# Side-chain replacements in an antibody against a winged helix regulator

A phenylalanine, set in a helix beside an isoleucine and an arginine, marks this site on a bacterial winged helix-turn-helix transcriptional regulator. The binder is an antibody Fv. All structures and binding effects here are computed, and only experiments could confirm them.

Target: MLDEQEINRLAETFKVLGDPTRIKILSALATEELCVCDLAAALELSVSAVSHQLRVLKGARLVKYRREGKNIFYSLDDEHVISLFRLALEHVRHN

Starting design: VH: EVQLVQSGAEVKKPGSSVKVSCKASGGSSSNVTISWVRQAPGQGLEWMGGITLLLDKANYAQKFQGRVTITADESTSTAYMELSSLRSEDTAVYYCARSEQSLGNVIIWGQGTLVTVSS VL: NFMLTQPHSVSESPGKTVTISCTRSSGSISIYTLYWYQQRPGSAPTTVIYRGTNRPSGVPDRFSGSIDSSSNSASLTISGLKTEDEADYYCQSRDVRSGIDVFGGGTKLTVL

Modelled complex:
Amino acid sequence: MLDEQEINRLAETFKVLGDPTRIKILSALATEELCVCDLAAALELSVSAVSHQLRVLKGARLVKYRREGKNIFYSLDDEHVISLFRLALEHVRHN
Amino acid sequence: EVQLVQSGAEVKKPGSSVKVSCKASGGSSSNVTISWVRQAPGQGLEWMGGITLLLDKANYAQKFQGRVTITADESTSTAYMELSSLRSEDTAVYYCARSEQSLGNVIIWGQGTLVTVSS
Amino acid sequence: NFMLTQPHSVSESPGKTVTISCTRSSGSISIYTLYWYQQRPGSAPTTVIYRGTNRPSGVPDRFSGSIDSSSNSASLTISGLKTEDEADYYCQSRDVRSGIDVFGGGTKLTVL
Repeated sequence: MLDEQEINRLAETFKVLGDPTRIKILSALATEELCVCDLAAALELSVSAVSHQLRVLKGARLVKYRREGKNIFYSLDDEHVISLFRLALEHVRHN
Repeated sequence: EVQLVQSGAEVKKPGSSVKVSCKASGGSSSNVTISWVRQAPGQGLEWMGGITLLLDKANYAQKFQGRVTITADESTSTAYMELSSLRSEDTAVYYCARSEQSLGNVIIWGQGTLVTVSS
Repeated sequence: NFMLTQPHSVSESPGKTVTISCTRSSGSISIYTLYWYQQRPGSAPTTVIYRGTNRPSGVPDRFSGSIDSSSNSASLTISGLKTEDEADYYCQSRDVRSGIDVFGGGTKLTVL
């Protein structure tokens, strides 16, 4: 049996993933690194709304960013996140 | 360093299909996008479509919708573009182009594949 | 959904500076989805600028990219022109929402 802290952390990760707007962001980041402005344009949302979603995703370690001068680029956090997204997508598509 | 090698030149008859391959060496398969771009003689570059491997999802230019199929085989690091119902105006050099996030999303191009459609 | 418009040709003397424009017809141009390619006669294209300002390894720093939001355009600037820079140059941008890539019509650079 997983310990209670592991259960709670795992549940919180899936709760963060259980949002259509956050899934749209992760889907866009699957292709390339993007800034907040590109994500906002693609989702037809305000920069502040997208920035909020990115903070939630970053807190759950689902995205990371890097700075290049004044520019900030977001991407999927690591290979575990990539694998999780791939398997979840495969499951949803299977009948 | 990543290199792309495409399959050799082909001569095809109108109404037939062609399948061009694009094999990568030295790259990762995570967060990879493969694009297919053609260039008719004396013309500019024309995007045909691309596939994002993580999403297993291809997108196609409207002009080619229904005639082009783009696929990838991760086990062989090879992408494919199949164009059906060939016509003489499909005579072109066909390029693959690859980006991956682990390499900063720089675009690497294949050497090109000449497809000639003649009767 | 949008078009990228480039001049058909530009020419300039060795040692001088040339700028090639790329204007987006609708929606805002973005530095993060903008690329420049060089194609010498008989060769495959190569990337000279990616994400608007970055150069791949091996591309000289005399190649630079920029964005002008007020004109909704990007520019490739080549300083210290050399005869080997004679080539066709293409801009390309990606529509993140649709996943469609758009290429400019290309610009022939002649170095005289």

Binder residues carry H: (heavy chain) or L: (light chain), while target residues have no prefix. Numbering runs sequentially along each chain.

Initially, H:L54 and H:L55 rest against A30 and F85, L:Y32 hydrogen-bonds to N71, and light-chain arginines pair with target glutamates. Each variant makes one replacement in the template, the best design so far, and is compared with it.

## L:T33L

Is L:T33L favourable or unfavourable for binding?

Result: Favourable, by prediction. In CDR-L1, threonine only grazes E32, L34 and D38. Leucine settles against D38, a contact L:Y32 gives up. Its longer reach probably fills this space better. L:T33L joins the template.

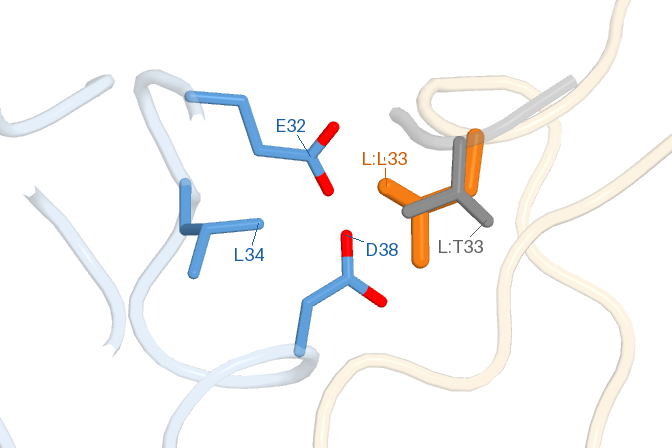
L:T33L, with the old side chain gray, the new one orange and target residues E32, L34 and D38 blue. Throughout, dashed lines are the polar contacts of just the one model drawn; a bond that most other predictions lack is treated as absent in the text.

## L:R94H

Does L:R94H weaken or strengthen binding?

Result: Neither; predicted binding is steady. In the template, this CDR-L3 arginine only brushes T31 and E32, as does histidine. Hydrogen bonds form elsewhere while the one from H:T52 to T31 disappears, and these changes may offset each other. Arginine stays.

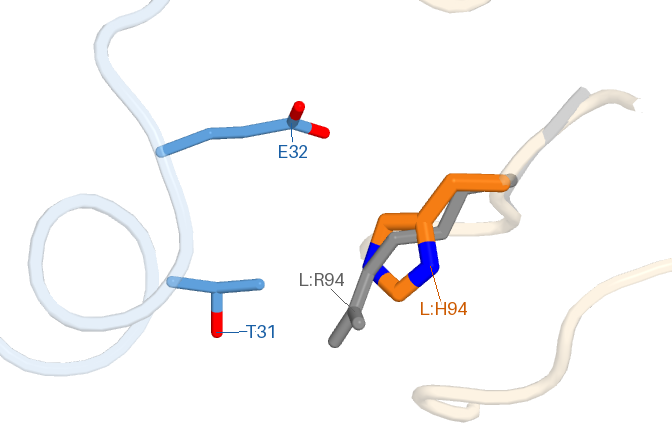
L:R94H beside target residues T31 and E32.

## L:R94I

How does binding shift, if at all, with L:R94I?

Result: Predicted binding shifts downward. Isoleucine keeps only a faint touch on E32. Since histidine is tolerated, the acidic neighbour may prefer a polar side chain here. The template is unchanged.

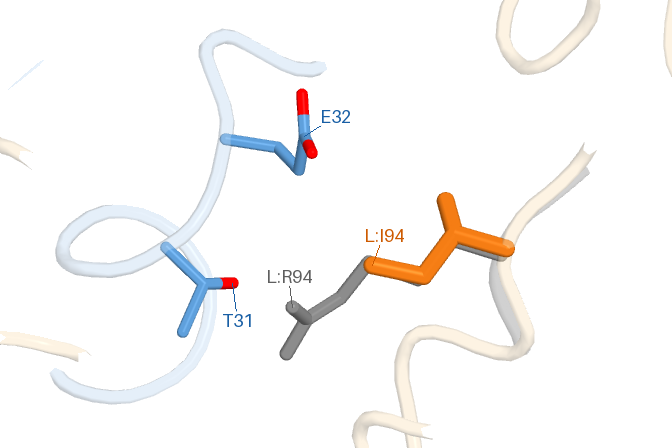
L:R94I beside target residues T31 and E32.

## H:D56Y

Is H:D56Y favourable or unfavourable for binding?

Result: Neither; it looks neutral in the model. Aspartate and tyrosine both skim R93 from CDR-H2, suggesting a peripheral position. Other residues gain contacts with R86 and lose some with T31 and A42. Aspartate stays.

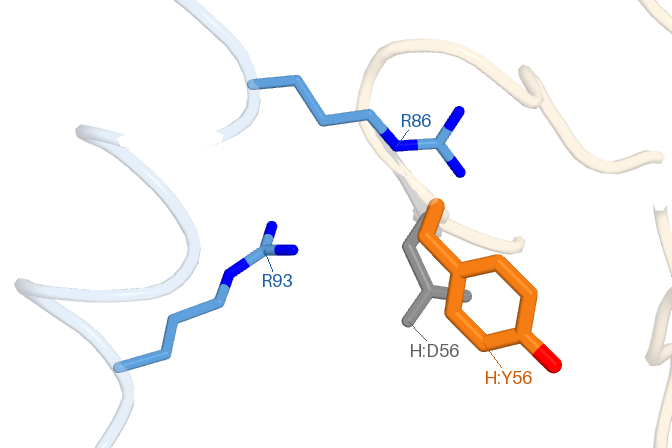
H:D56Y with target residues R86 and R93.

## H:N31L

Does H:N31L weaken or strengthen binding?

Result: It strengthens predicted binding. The CDR-H1 asparagine hardly reaches A30 and I82, whereas leucine lies against L76 and I82. A nonpolar side chain probably suits these hydrophobic neighbours better than an amide. Framework residue H:E74 also gains a salt bridge to R86, though that appears in unimproved variants too. H:N31L joins the template.

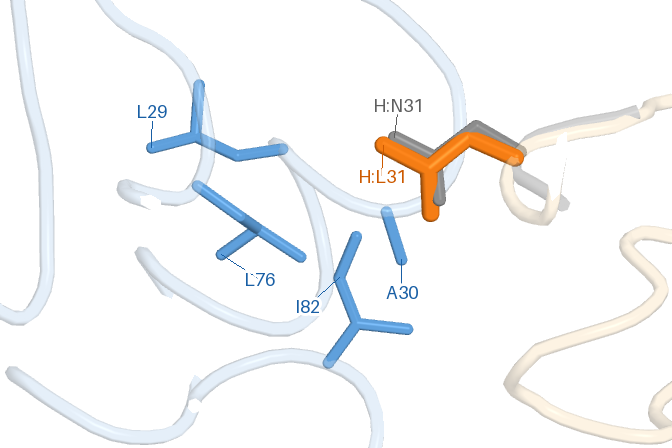
H:N31L among target residues L29, A30, L76 and I82.

## L:R97I

Which way, if any, does binding move with L:R97I?

Result: It moves downward in the model. This CDR-L3 arginine lies along A42, hydrogen-bonds to its backbone and forms a salt bridge with E44. Isoleucine still touches A42 but makes neither polar interaction, which likely explains the drop. Arginine stays.

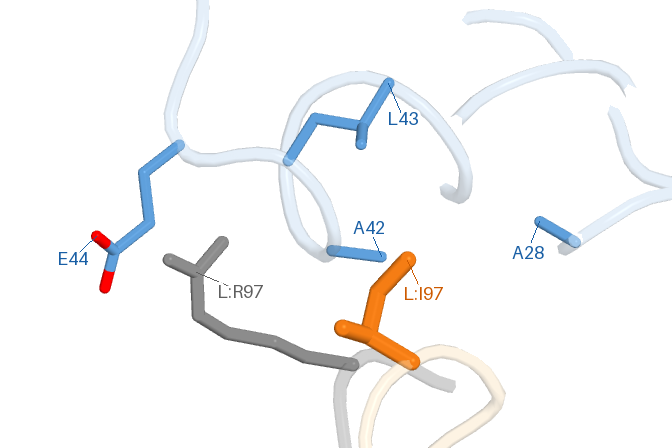
L:R97I with target residues A28, A42, L43 and E44.

## L:R97K

Is L:R97K favourable or unfavourable for binding?

Result: Neither; the prediction is neutral. Lysine loses the backbone hydrogen bond but preserves the A42 contact and the E44 salt bridge. Positive charge therefore seems to matter more than arginine's particular shape. The template is unchanged.

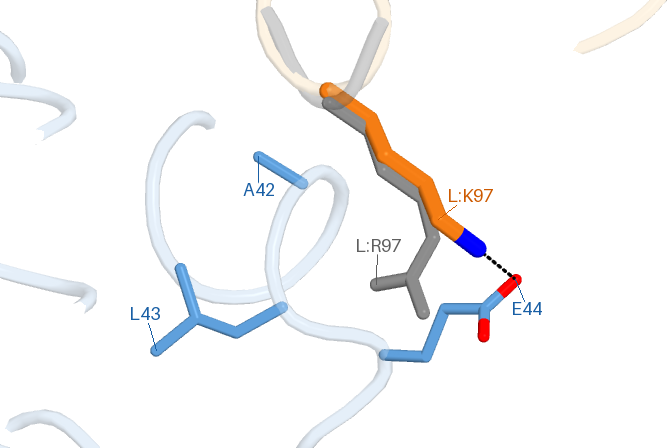
L:R97K beside target residues A42, L43 and E44.

## H:N105I

Does H:N105I weaken or strengthen binding?

Result: It weakens computed binding. Both side chains meet E32 from CDR-H3, and H:Q101 even gains contacts, so the contacts alone do not explain the loss. A charged glutamate may be better accommodated beside an amide than a branched hydrocarbon. Asparagine stays.

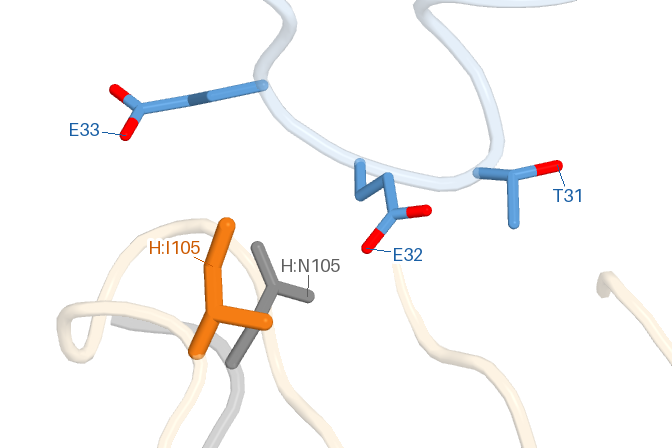
H:N105I beside target residues T31, E32 and E33.

## H:L53M

How does binding shift, if at all, with H:L53M?

Result: No real shift is predicted. The CDR-H2 leucine only grazes R86, and methionine finds no lasting partner, so neither appears to contribute much. H:L31 loses contact with L76 at no evident cost. Leucine stays.

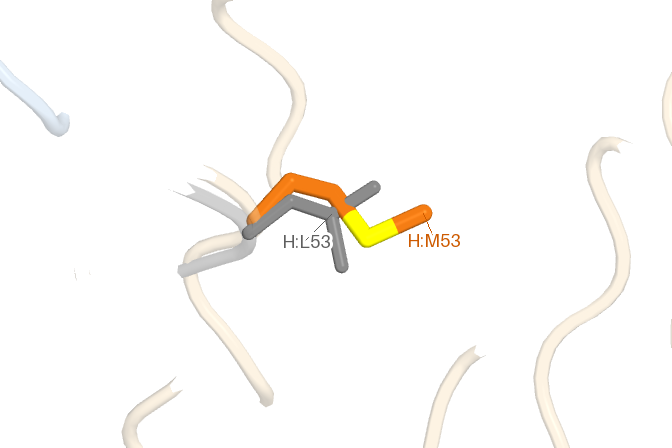
H:L53M, with no target residue near enough to be drawn.

## H:S30K

Is H:S30K favourable or unfavourable for binding?

Result: Neither; the computed effect is neutral. In CDR-H1, serine's hydrogen bond to E79 gives way to a lysine salt bridge, while H:L31 slips off L76. Trading one polar link for another may bring little, since water competes for both. The template is unchanged.

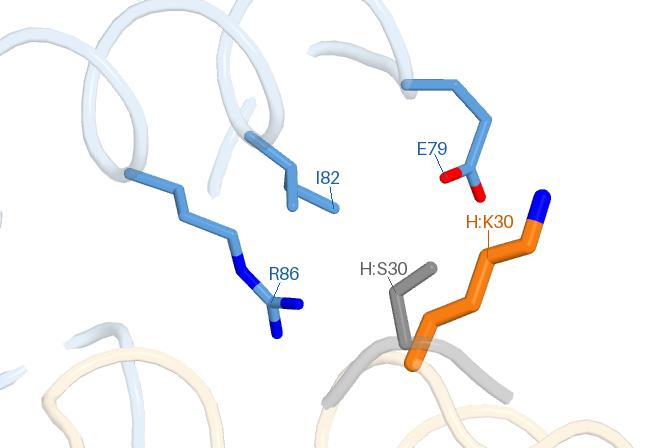
H:S30K with target residues E79, I82 and R86.

## L:R51Q

Does L:R51Q weaken or strengthen binding?

Result: Neither; modelled binding holds steady. The CDR-L2 arginine forms a salt bridge with E33 and hydrogen-bonds to its backbone, but sits near the positive R66. Glutamine only brushes E33, R66, E68 and F73. Relieved repulsion and new contacts from L:Y32 and L:L33 may balance the lost attraction. Arginine stays.

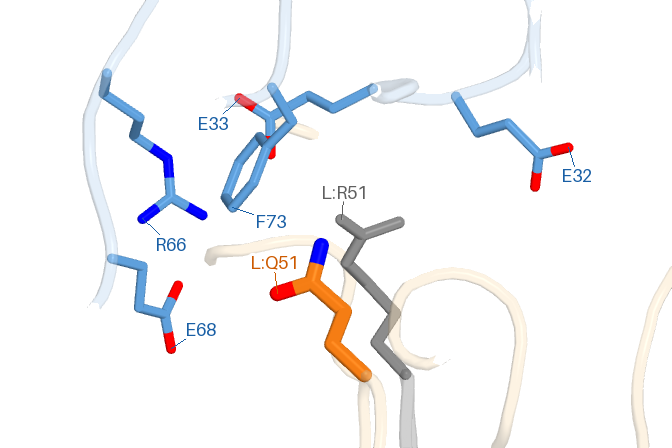
L:R51Q among target residues E32, E33, R66, E68 and F73.

## H:L55W

Which way, if any, does binding move with H:L55W?

Result: Predicted binding falls sharply. In CDR-H2, leucine sits against A30 and F85, with a backbone hydrogen bond to R93. Tryptophan keeps these and adds S27 and L89. However, H:L54 loses F85, H:T52 loses its hydrogen bond to T31, and H:L31 leaves L76. The bulky ring probably unsettles its neighbours' fit. Leucine stays.

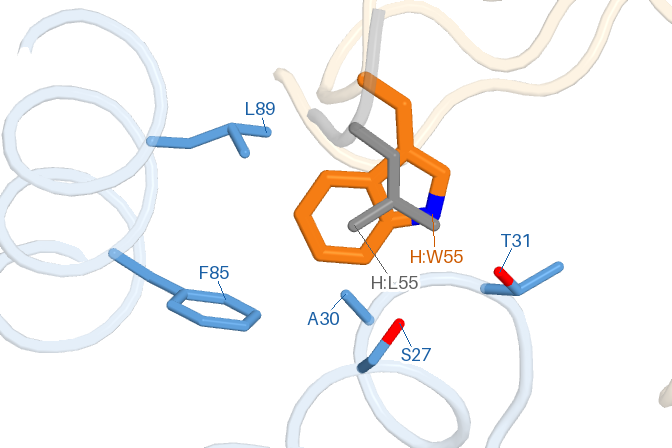
H:L55W among target residues S27, A30, T31, F85 and L89.

## L:R97Y

Is L:R97Y favourable or unfavourable for binding?

Result: Unfavourable, by prediction. Tyrosine leans on A42 and L43 but gives up the E44 salt bridge and the hydrogen bond to A42. Alongside the isoleucine and lysine variants, this suggests that nonpolar contact cannot substitute for positive charge here. Arginine stays.

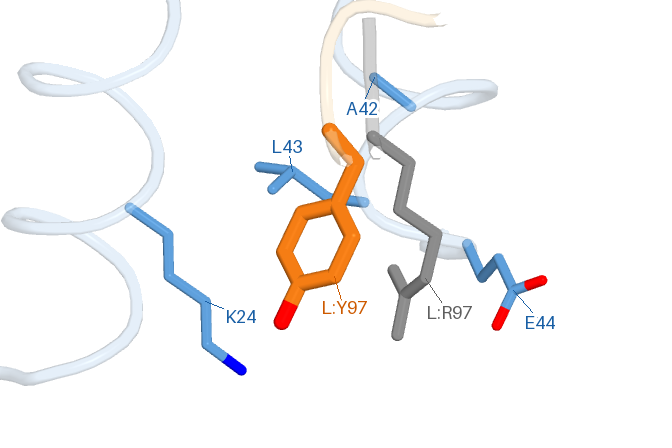
L:R97Y with target residues K24, A42, L43 and E44.

## L:V96W

Does L:V96W weaken or strengthen binding?

Result: It greatly weakens predicted binding. The CDR-L3 valine nestles against L34 and A42. Tryptophan also reaches T31 and E32, but L:R94 no longer rests on T31, nor L:R97 on A42. The ring seems to crowd a space suited to a compact residue. Valine stays.

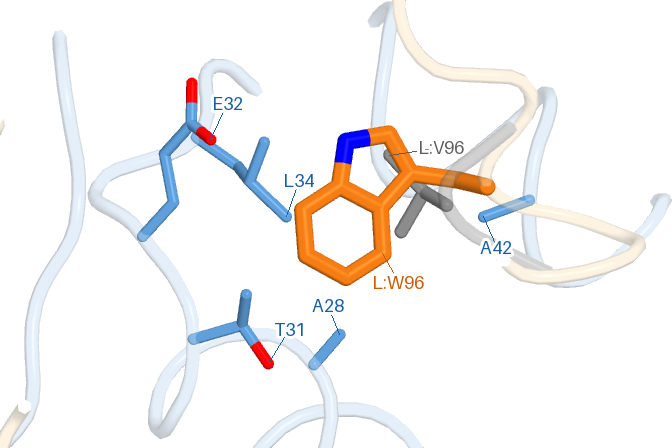
L:V96W among target residues A28, T31, E32, L34 and A42.

## H:S30L

How does binding shift, if at all, with H:S30L?

Result: Predicted binding shifts upward. Leucine trades serine's hydrogen bond to E79 for close contact with I82 and R86. Elsewhere, L:Y32 gains C35 and L:R51 pairs with E32, while H:L31 loses L76 and H:T52 its hydrogen bond to T31. Given lysine's neutral outcome, covering I82 and the stem of R86 appears more useful than engaging E79. H:S30L joins the template.

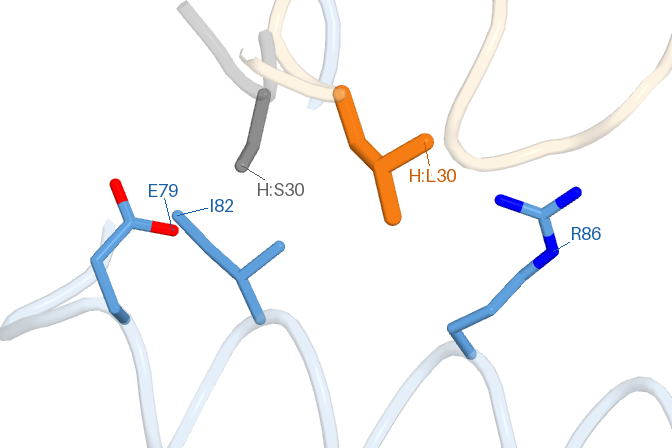
H:S30L with target residues E79, I82 and R86.

## L:T33L, H:N31L and H:S30L together

The best design overall carries these three replacements. It is predicted to bind far better than the starting design, and its interface is modelled with confidence.

Final design: VH: EVQLVQSGAEVKKPGSSVKVSCKASGGSSLLVTISWVRQAPGQGLEWMGGITLLLDKANYAQKFQGRVTITADESTSTAYMELSSLRSEDTAVYYCARSEQSLGNVIIWGQGTLVTVSS VL: NFMLTQPHSVSESPGKTVTISCTRSSGSISIYLLYWYQQRPGSAPTTVIYRGTNRPSGVPDRFSGSIDSSSNSASLTISGLKTEDEADYYCQSRDVRSGIDVFGGGTKLTVL

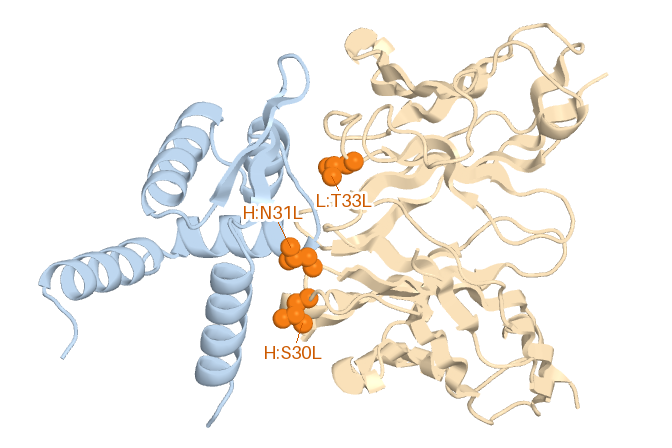
The whole final complex, with the target pale blue, the binder pale orange and the side chains from L:T33L, H:N31L and H:S30L as orange spheres.

## What this target wants from a binder

The predictions favour medium-sized hydrophobic side chains over the helical surface of A30, I82, F85 and R86, supplied by H:L30, H:L31, H:L54 and H:L55. On the light chain, they favour leucine at L:33 against D38 and compact L:V96 against L34 and A42.

Near the target's loop glutamates, they favour a positive charge at L:97 for E44, with arginine or lysine serving alike, and polar residues at H:105 and L:94 near E32. Hydrogen bonds from L:S30 to D38 and from L:Y32 to N71 also feature in the modelled interface, though no variant tests them.

The predictions argue against uncharged hydrophobic residues at L:97, isoleucine at H:105 or L:94, and above all tryptophan at H:55 or L:96, where the large ring touches more of the target while neighbouring residues lose their contacts.